# Mutational analysis of a minibinder against GemA

The target was the regulatory protein GemA from Ferrovibrio.

Target sequence: MAADRKKLIAAIHVAKNKKGISEDDYRAMLRNEFQVASSTDLAVPQLGALLTRINGGKRFREASGKAYVRKIFAVWGEMCRQGIPDSRNRTALLAFVKRMTNKDDPEWLTPAEGNRVIEALKDWQERALAKQAEATNAAAS

Starting binder sequence: SPRFLRLFPGEDEAYEFIGDFLSRLKREMGVEQFTFEEFERYFDIVERLADRADSMEEFERYLERLVERAR

The two are predicted to dock like this:
Amino acid sequence: MAADRKKLIAAIHVAKNKKGISEDDYRAMLRNEFQVASSTDLAVPQLGALLTRINGGKRFREASGKAYVRKIFAVWGEMCRQGIPDSRNRTALLAFVKRMTNKDDPEWLTPAEGNRVIEALKDWQERALAKQAEATNAAAS
Amino acid sequence: SPRFLRLFPGEDEAYEFIGDFLSRLKREMGVEQFTFEEFERYFDIVERLADRADSMEEFERYLERLVERAR
């Protein structure tokens, strides 16, 4: 027996909640990638594809369509070049984002959450640069 | 449309609510992820509770009892 359409819709929402996908991002996904306003407009194979899309999720594609996501990676990259985090490892950035927002993937941050992460990274960067400057001044004394 | 849909403004809202509740139930049971069979079983239970309920308040009371038994 084919999977029940209503159960697939519910499973999609279990997956959406697990991934922390905002309602706005979910609606945008339906409109942009599936050309529907509601998951109830999808046929069963399309519902399966949607569930797979959410479970597979985007994992730091070369470029995000969201400016604040791009900015998060840009600030992190700058901090790494300054020697501030111990590693350029993507896992460390993802852990920071998870702690701040309870979301595994920066792609699913709301603009407000994204700006909060950016400000937290910039605050960290400022404190670290101040420590580096202090150490340099002490050594010169 | 099923009787339980009368408790919701539309079909999307009803199935979205059930998905949200099952996410909560999973957490309360200490389960990282349901099997598909477990998911279908709890979905059917929730749908039956909604069909029995005369109001959203009564439905929510049934759901809270289910969570309490799962703990």

All structures and mutational effects described here were inferred from computational predictions, not measured.

## 1. Glu47Lys

Glu47, in the binder's third helix, was changed to lysine. The starting design, the first baseline, had no reliable pose from which to assign contacts. The takeaway for Glu47Lys was that predicted binding deteriorated. The mutant could not be placed reliably either, so contacts did not explain the cost of this charge reversal.

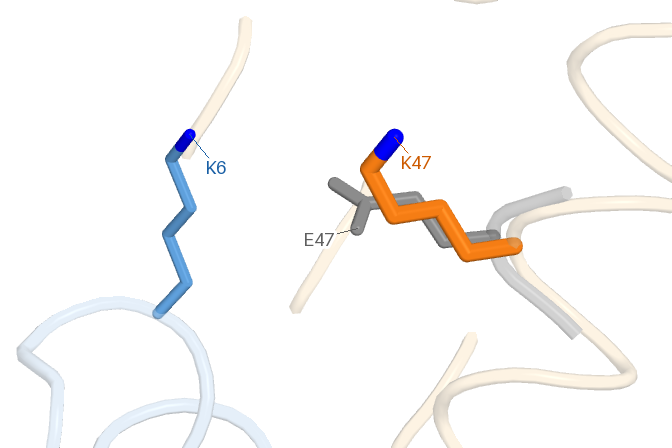
Glu47Lys near target Lys6, with the old side chain in gray, the new one in orange and target residues in blue. In every panel, a dashed line is a polar contact in that particular model; some don't hold up in repeat predictions, and the text doesn't count them.

## 2. Val31Ile

Binder loop residue Val31, likewise without assignable contacts, became isoleucine. The mutant's predicted engagement with the target intensified, and it became the baseline. A credible pose emerged, with Ile31 resting against target Arg90. The extra methyl group may have improved packing against the aliphatic part of that arginine.

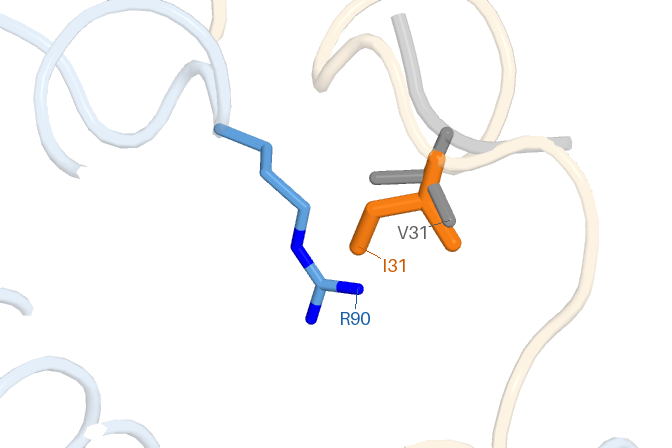
Val31Ile beside target Arg90, with the old binder superimposed on the new pose.

## 3. Ile31Leu and Thr35Ser

This mutant altered the binder's loop at Ile31, which lay against target Arg90, and Thr35, which grazed target Phe60, Arg61 and Ala63. The pair appeared to impair predicted binding, and the baseline was kept. The pose became uncertain. Both mutations removed β-branching, which may have helped shape the loop, but their effects could not be separated.

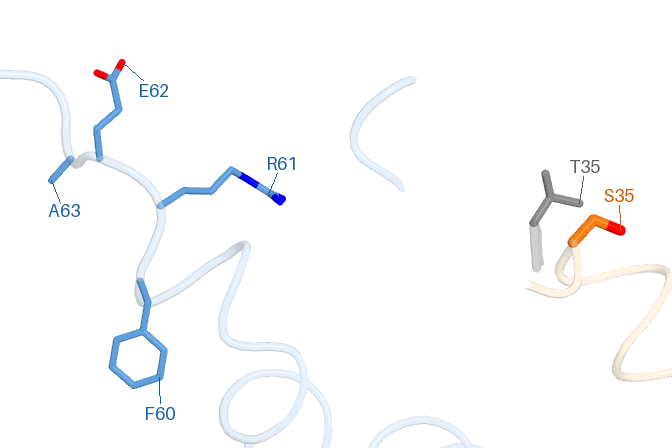
Thr35Ser with target Phe60, Arg61, Glu62 and Ala63.

## 4. Glu40Met and Glu47Lys

In the binder's third helix, Glu40 packed against target Lys7 and formed a salt bridge with it, while Glu47 paired with target Lys6. Once both mutations were made, the binder was expected to grip far more loosely than the baseline. No reliable pose remained. Methionine cannot form a salt bridge, and lysine would probably repel Lys6, consistent with the earlier result for Glu47Lys alone.

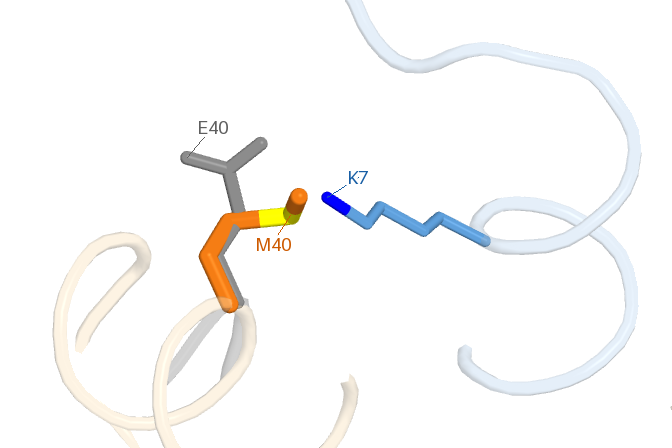
Glu40Met beside target Lys7, with the mutant superimposed on the earlier pose.

## 5. Leu22Asn and Glu28Tyr

Both sites lay in the binder's second helix, where Leu22 brushed target Val14 and Glu28 made a backbone hydrogen bond to target Asn89. The mutations rendered the binder much less potent in the prediction and were discarded. The mutant had no dependable placement. Asparagine is polar and a poor helix former, so replacing leucine may have unsettled the helix, although a contribution from Tyr28 could not be excluded.

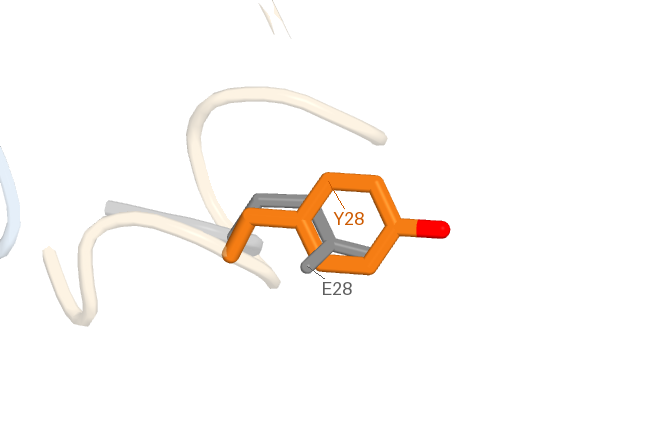
Glu28Tyr superimposed on the earlier pose, with no target residue close enough to be drawn.

## 6. Arg41Asp

Arg41, in the binder's third helix, lay against target Arg81, bringing like charges together. When Arg41Asp was set against the baseline, its predicted binding was about the same, and it was not adopted. Asp41 made no persistent target contact. Relief of repulsion may have offset the lost packing, or the position may simply have mattered little.

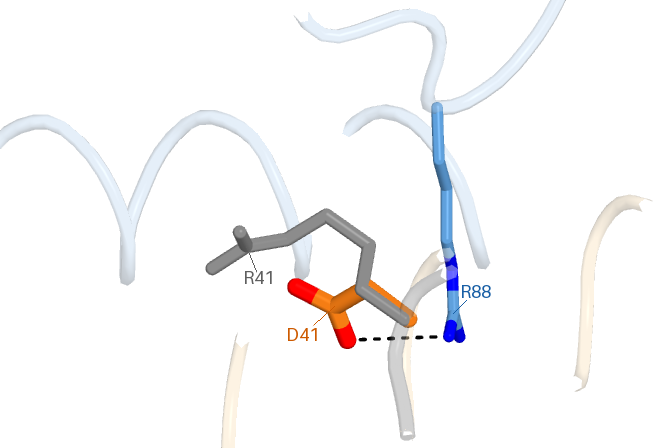
Arg41Asp near target Arg88, with the old binder superimposed on the new pose.

## 7. Ile31Val and Phe36Val

Binder Ile31, which contacted target Arg90, reverted to valine. Phe36, in the third helix, which packed against target Met1, Ala3 and Phe60, also became valine. The takeaway was a decline in predicted binding, leaving the baseline in place. The pose was again uncertain, as it had been with Val31 at the start. The reversion could have accounted for this, so little could be concluded about Phe36.

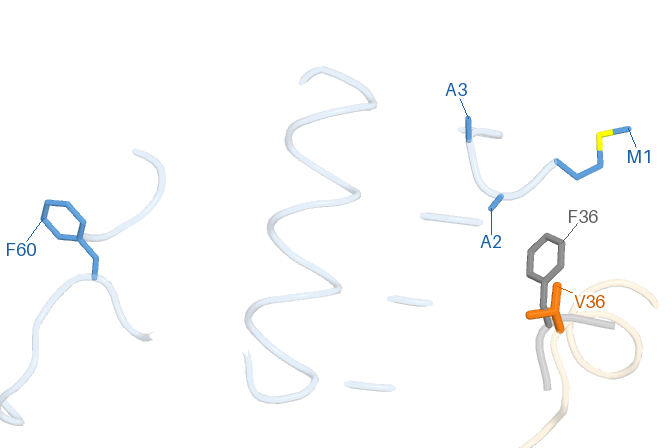
Phe36Val with target Met1, Ala2, Ala3 and Phe60.

## 8. Tyr15Glu

Tyr15, in the binder's second helix, rested on target Lys6 and Ile9. With glutamate there, modelled engagement faded sharply, and the mutation was dropped. No credible pose survived. Although glutamate might have paired with Lys6, the site apparently needed the ring's broad surface to cover Ile9 and the lysine's hydrocarbon chain.

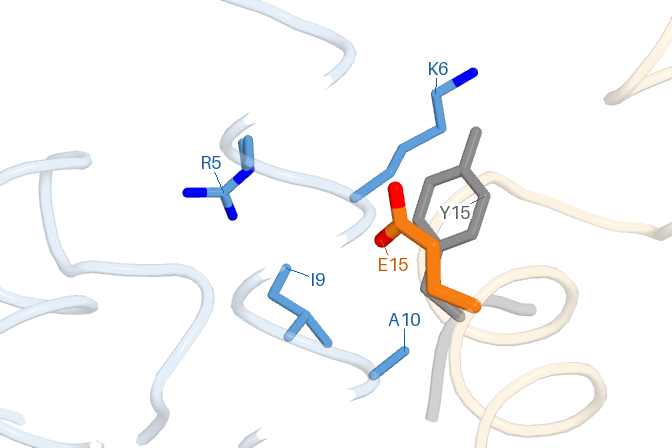
Tyr15Glu with target Arg5, Lys6, Ile9 and Ala10.

## 9. Ser1Asp and Ile31Arg

The binder's N-terminal Ser1 lightly touched target Lys6, and loop residue Ile31 met target Arg90. Changing them to aspartate and arginine appeared to weaken computed binding, and neither was retained. The mutant could not be positioned reliably. Arg31 would have put a positive charge beside Arg90, a plausible cause, though it was not tested apart from Ser1Asp.

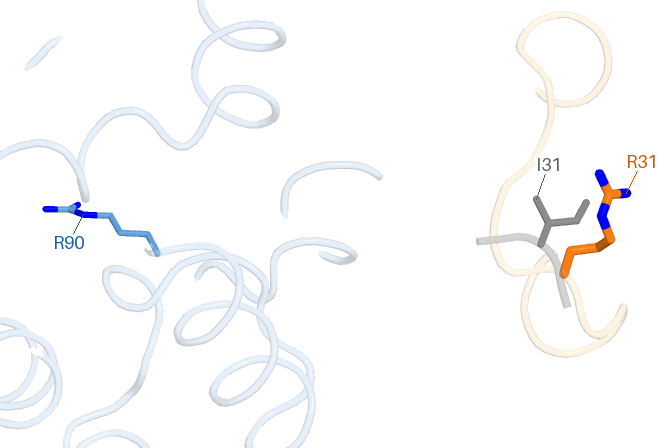
Ile31Arg beside target Arg90.

## 10. Lys26Ala and Phe34Tyr

Lys26, in the binder's second helix, grazed target Val14 and Lys18, while loop residue Phe34 shared a main-chain hydrogen bond with target Arg61. With both mutations made, the binder was predicted to grip far more tightly, and this mutant became the baseline.

Tyr34 kept the hydrogen bond and also packed against Val14. Ala26 made no lasting contact, and binder Ala70 lost a backbone hydrogen bond to target Asn89. The gain may have reflected the new aromatic packing, removal of a positive charge near Lys18, or both.

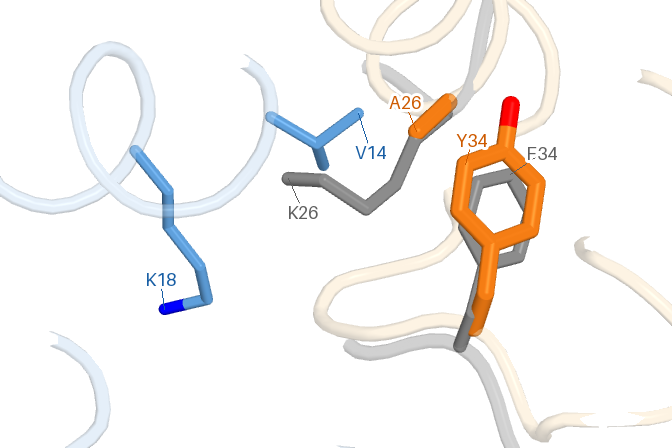
Phe34Tyr and Lys26Ala with target Val14 and Lys18.

## 11. Glu28Leu and Tyr34Lys

Glu28, in the binder's second helix, now only skimmed target Asn89, and Tyr34 contacted target Val14 and Arg61 from the loop. The mutations left the binder with much lower predicted potency, so the baseline stood.

Neither new residue held a steady contact, and the pose shifted. Binder Met29 lost its main-chain hydrogen bond with target Arg90, and binder Gln33 lost its contacts with target Phe60 and Arg61. Lysine was probably a poor substitute for a ring beside hydrophobic Val14, although Leu28 may have contributed.

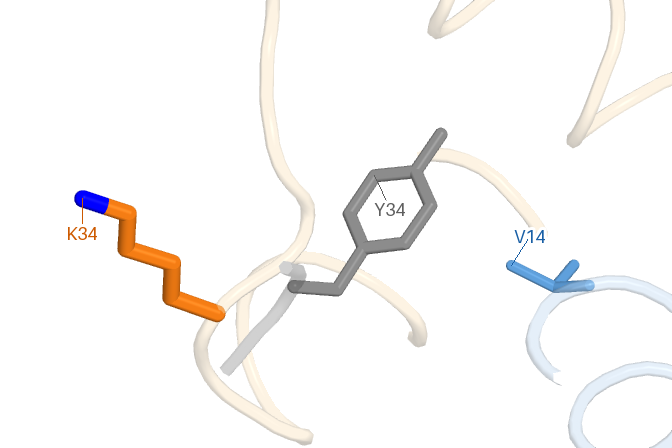
Tyr34Lys near target Val14.

## 12. Leu7Gly and Phe36Asp

Leu7, in the binder's first helix, had no regular target contact, whereas Phe36, in the third, lay against target Met1, Ala3 and Phe60. Compared with the baseline, the mutant's predicted binding was superior, and both mutations were carried forward.

Neither Gly7 nor Asp36 engaged the target steadily, but the pose moved. Binder Glu16 gained packing against target Ile9, and binder Ser23 gained a hydrogen bond to target Asn17. Binder Met29 and Gln33 gave up the same contacts as in the preceding mutant, suggesting that these were dispensable. The benefit may have come from closer seating of the second helix, but could not be assigned to either mutation.

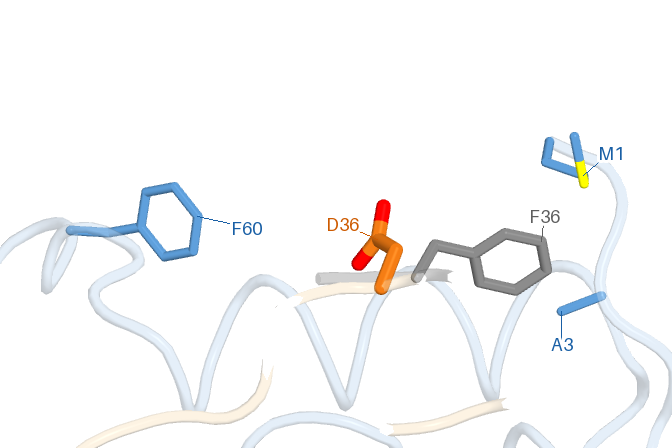
Phe36Asp with target Met1, Ala3 and Phe60.

## 13. Gly19Glu and Glu47Ser

Gly19, in the binder's second helix, lightly touched target Ala10, His13 and Val14, and Glu47, in the third, formed a salt bridge with target Lys6. The takeaway for this pair was a steep fall in predicted binding, and it was set aside. No dependable pose was found. Glutamate probably crowded the target helix where glycine had allowed close approach, while serine could not preserve the salt bridge.

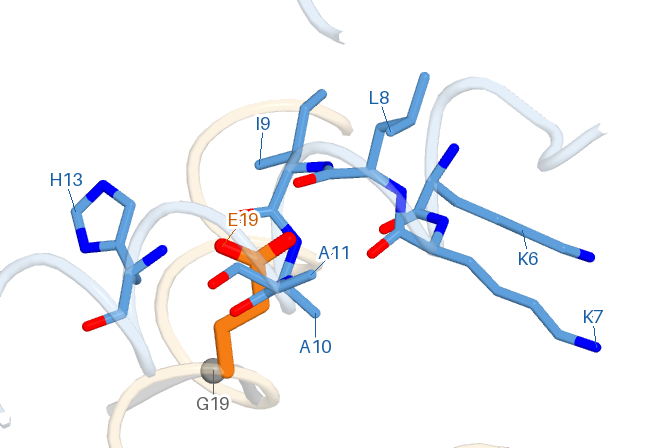
Gly19Glu superimposed on the earlier pose, with target residues including Ala10 and His13.

## 14. Asp12Trp and Glu16Arg

In the binder's second helix, Asp12 formed a salt bridge with target Arg5 and packed against target Ile9 and Thr40. Glu16 lay against target Ile9 and His13. The mutant's computed engagement dropped markedly, and the baseline was unchanged.

Trp12 contacted target Ile9, His13, Ser39, Thr40 and Leu47 and hydrogen-bonded to Ser39. Arg16 packed against His13 and paired with target Glu23, but lay near the like charge of target Lys16. Binder Asp20 lost its hydrogen bond to His13. The added contacts apparently did not compensate for the lost polar interactions and the possible repulsion.

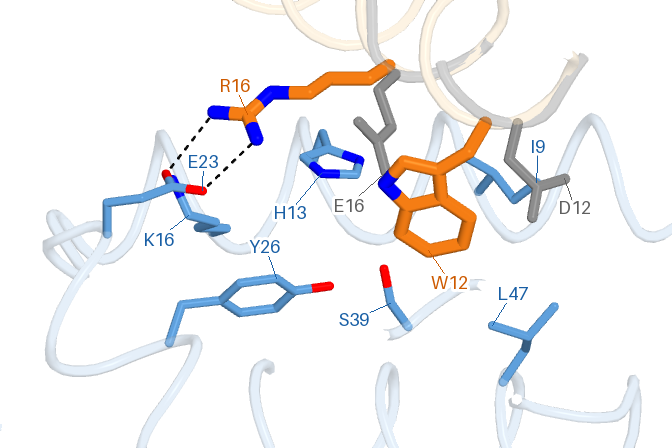
Asp12Trp and Glu16Arg with target residues including Ile9, His13, Lys16, Glu23 and Ser39.

## 15. Glu16Asp and Gly19Ala

Binder Glu16 rested on target Ile9 and His13, and Gly19, a helical turn away, skimmed target Ala10, His13 and Val14. These conservative mutations appeared to impair predicted binding severely and were not kept.

Asp16 only grazed His13, Ala19 packed against His13 and Val14, and the pose shifted. Binder Gln33, Asp36 and Phe39 gained packing against target Arg61, Phe60 and Lys7, respectively, but binder Asp12 lost its hold on target Arg5, Ile9 and Thr40. Aspartate may have been too short to reach Ile9, or alanine's methyl group may have displaced the helix.

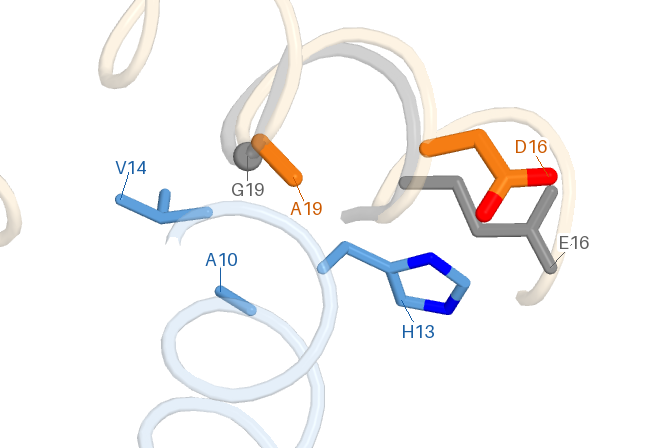
Glu16Asp and Gly19Ala with target Ala10, His13 and Val14, with the old binder superimposed on the new pose.

## 16. Glu16His and Phe43Glu

Binder Glu16 contacted target Ile9 and His13, while Phe43, in the third helix, covered target Lys6, Lys7 and Ala10. Once they became histidine and glutamate, the expected grip was far looser than the baseline's. No reliable pose remained. As at position 15, an acid may have failed to replace aromatic packing despite nearby lysines, although His16 could also have been responsible.

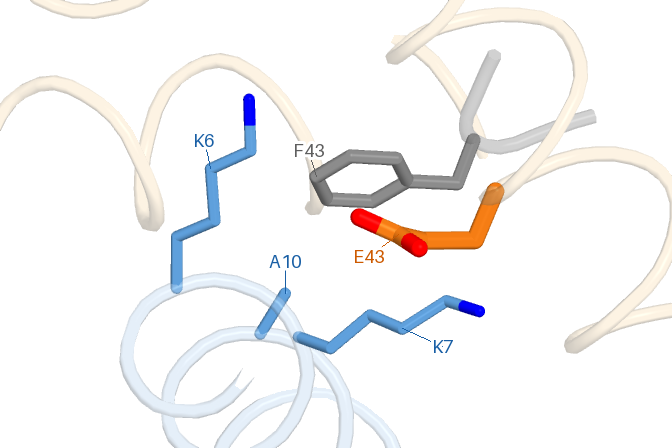
Phe43Glu with target Lys6, Lys7 and Ala10.

## Final design and target preferences

The best design was mutant 12, carrying Leu7Gly, Lys26Ala, Val31Ile, Phe34Tyr and Phe36Asp. It had a confidently modelled interface and far better predicted binding than the starting design.

Final binder sequence: SPRFLRGFPGEDEAYEFIGDFLSRLAREMGIEQYTDEEFERYFDIVERLADRADSMEEFERYLERLVERAR

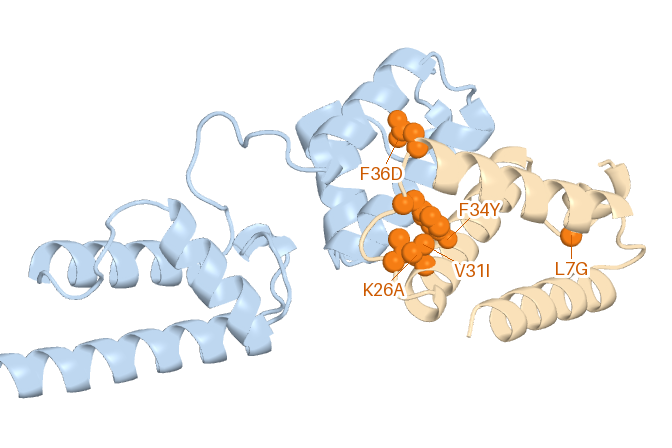
The final complex, with the target in pale blue, the binder in pale orange and side chains that differ from the start as orange spheres.

The predictions favored a binder whose second and third helices met the target's basic N-terminal helix with aromatic rings flanked by acids. Binder Tyr15 covered target Lys6 and Ile9, Phe43 covered Lys6, Lys7 and Ala10, and Phe39 covered Ala10 and Ala11. Around them, binder Asp12 paired with target Arg5, Glu40 and Asp44 with Lys7, and Glu47 with Lys6. Further along, binder Glu16 packed against target Ile9 and His13, Asp20 hydrogen-bonded to His13 and Asn17, Ser23 hydrogen-bonded to Asn17, and Gln33 rested on Lys18. Of these positions, 20, 23, 33, 39 and 44 were never varied.

The predictions also favored keeping binder Gly19, where the helices approached closely, and loop residues Ile31 and Tyr34, although neither loop residue was among the main final contacts. They disfavored replacing the rings at 15 and 43 with acids, removing the acids that faced the target's basic residues, shortening or replacing Glu16, and enlarging Gly19. Apart from Tyr15Glu and Glu47Lys, the evidence against these changes came from paired mutations, so their individual costs remained uncertain.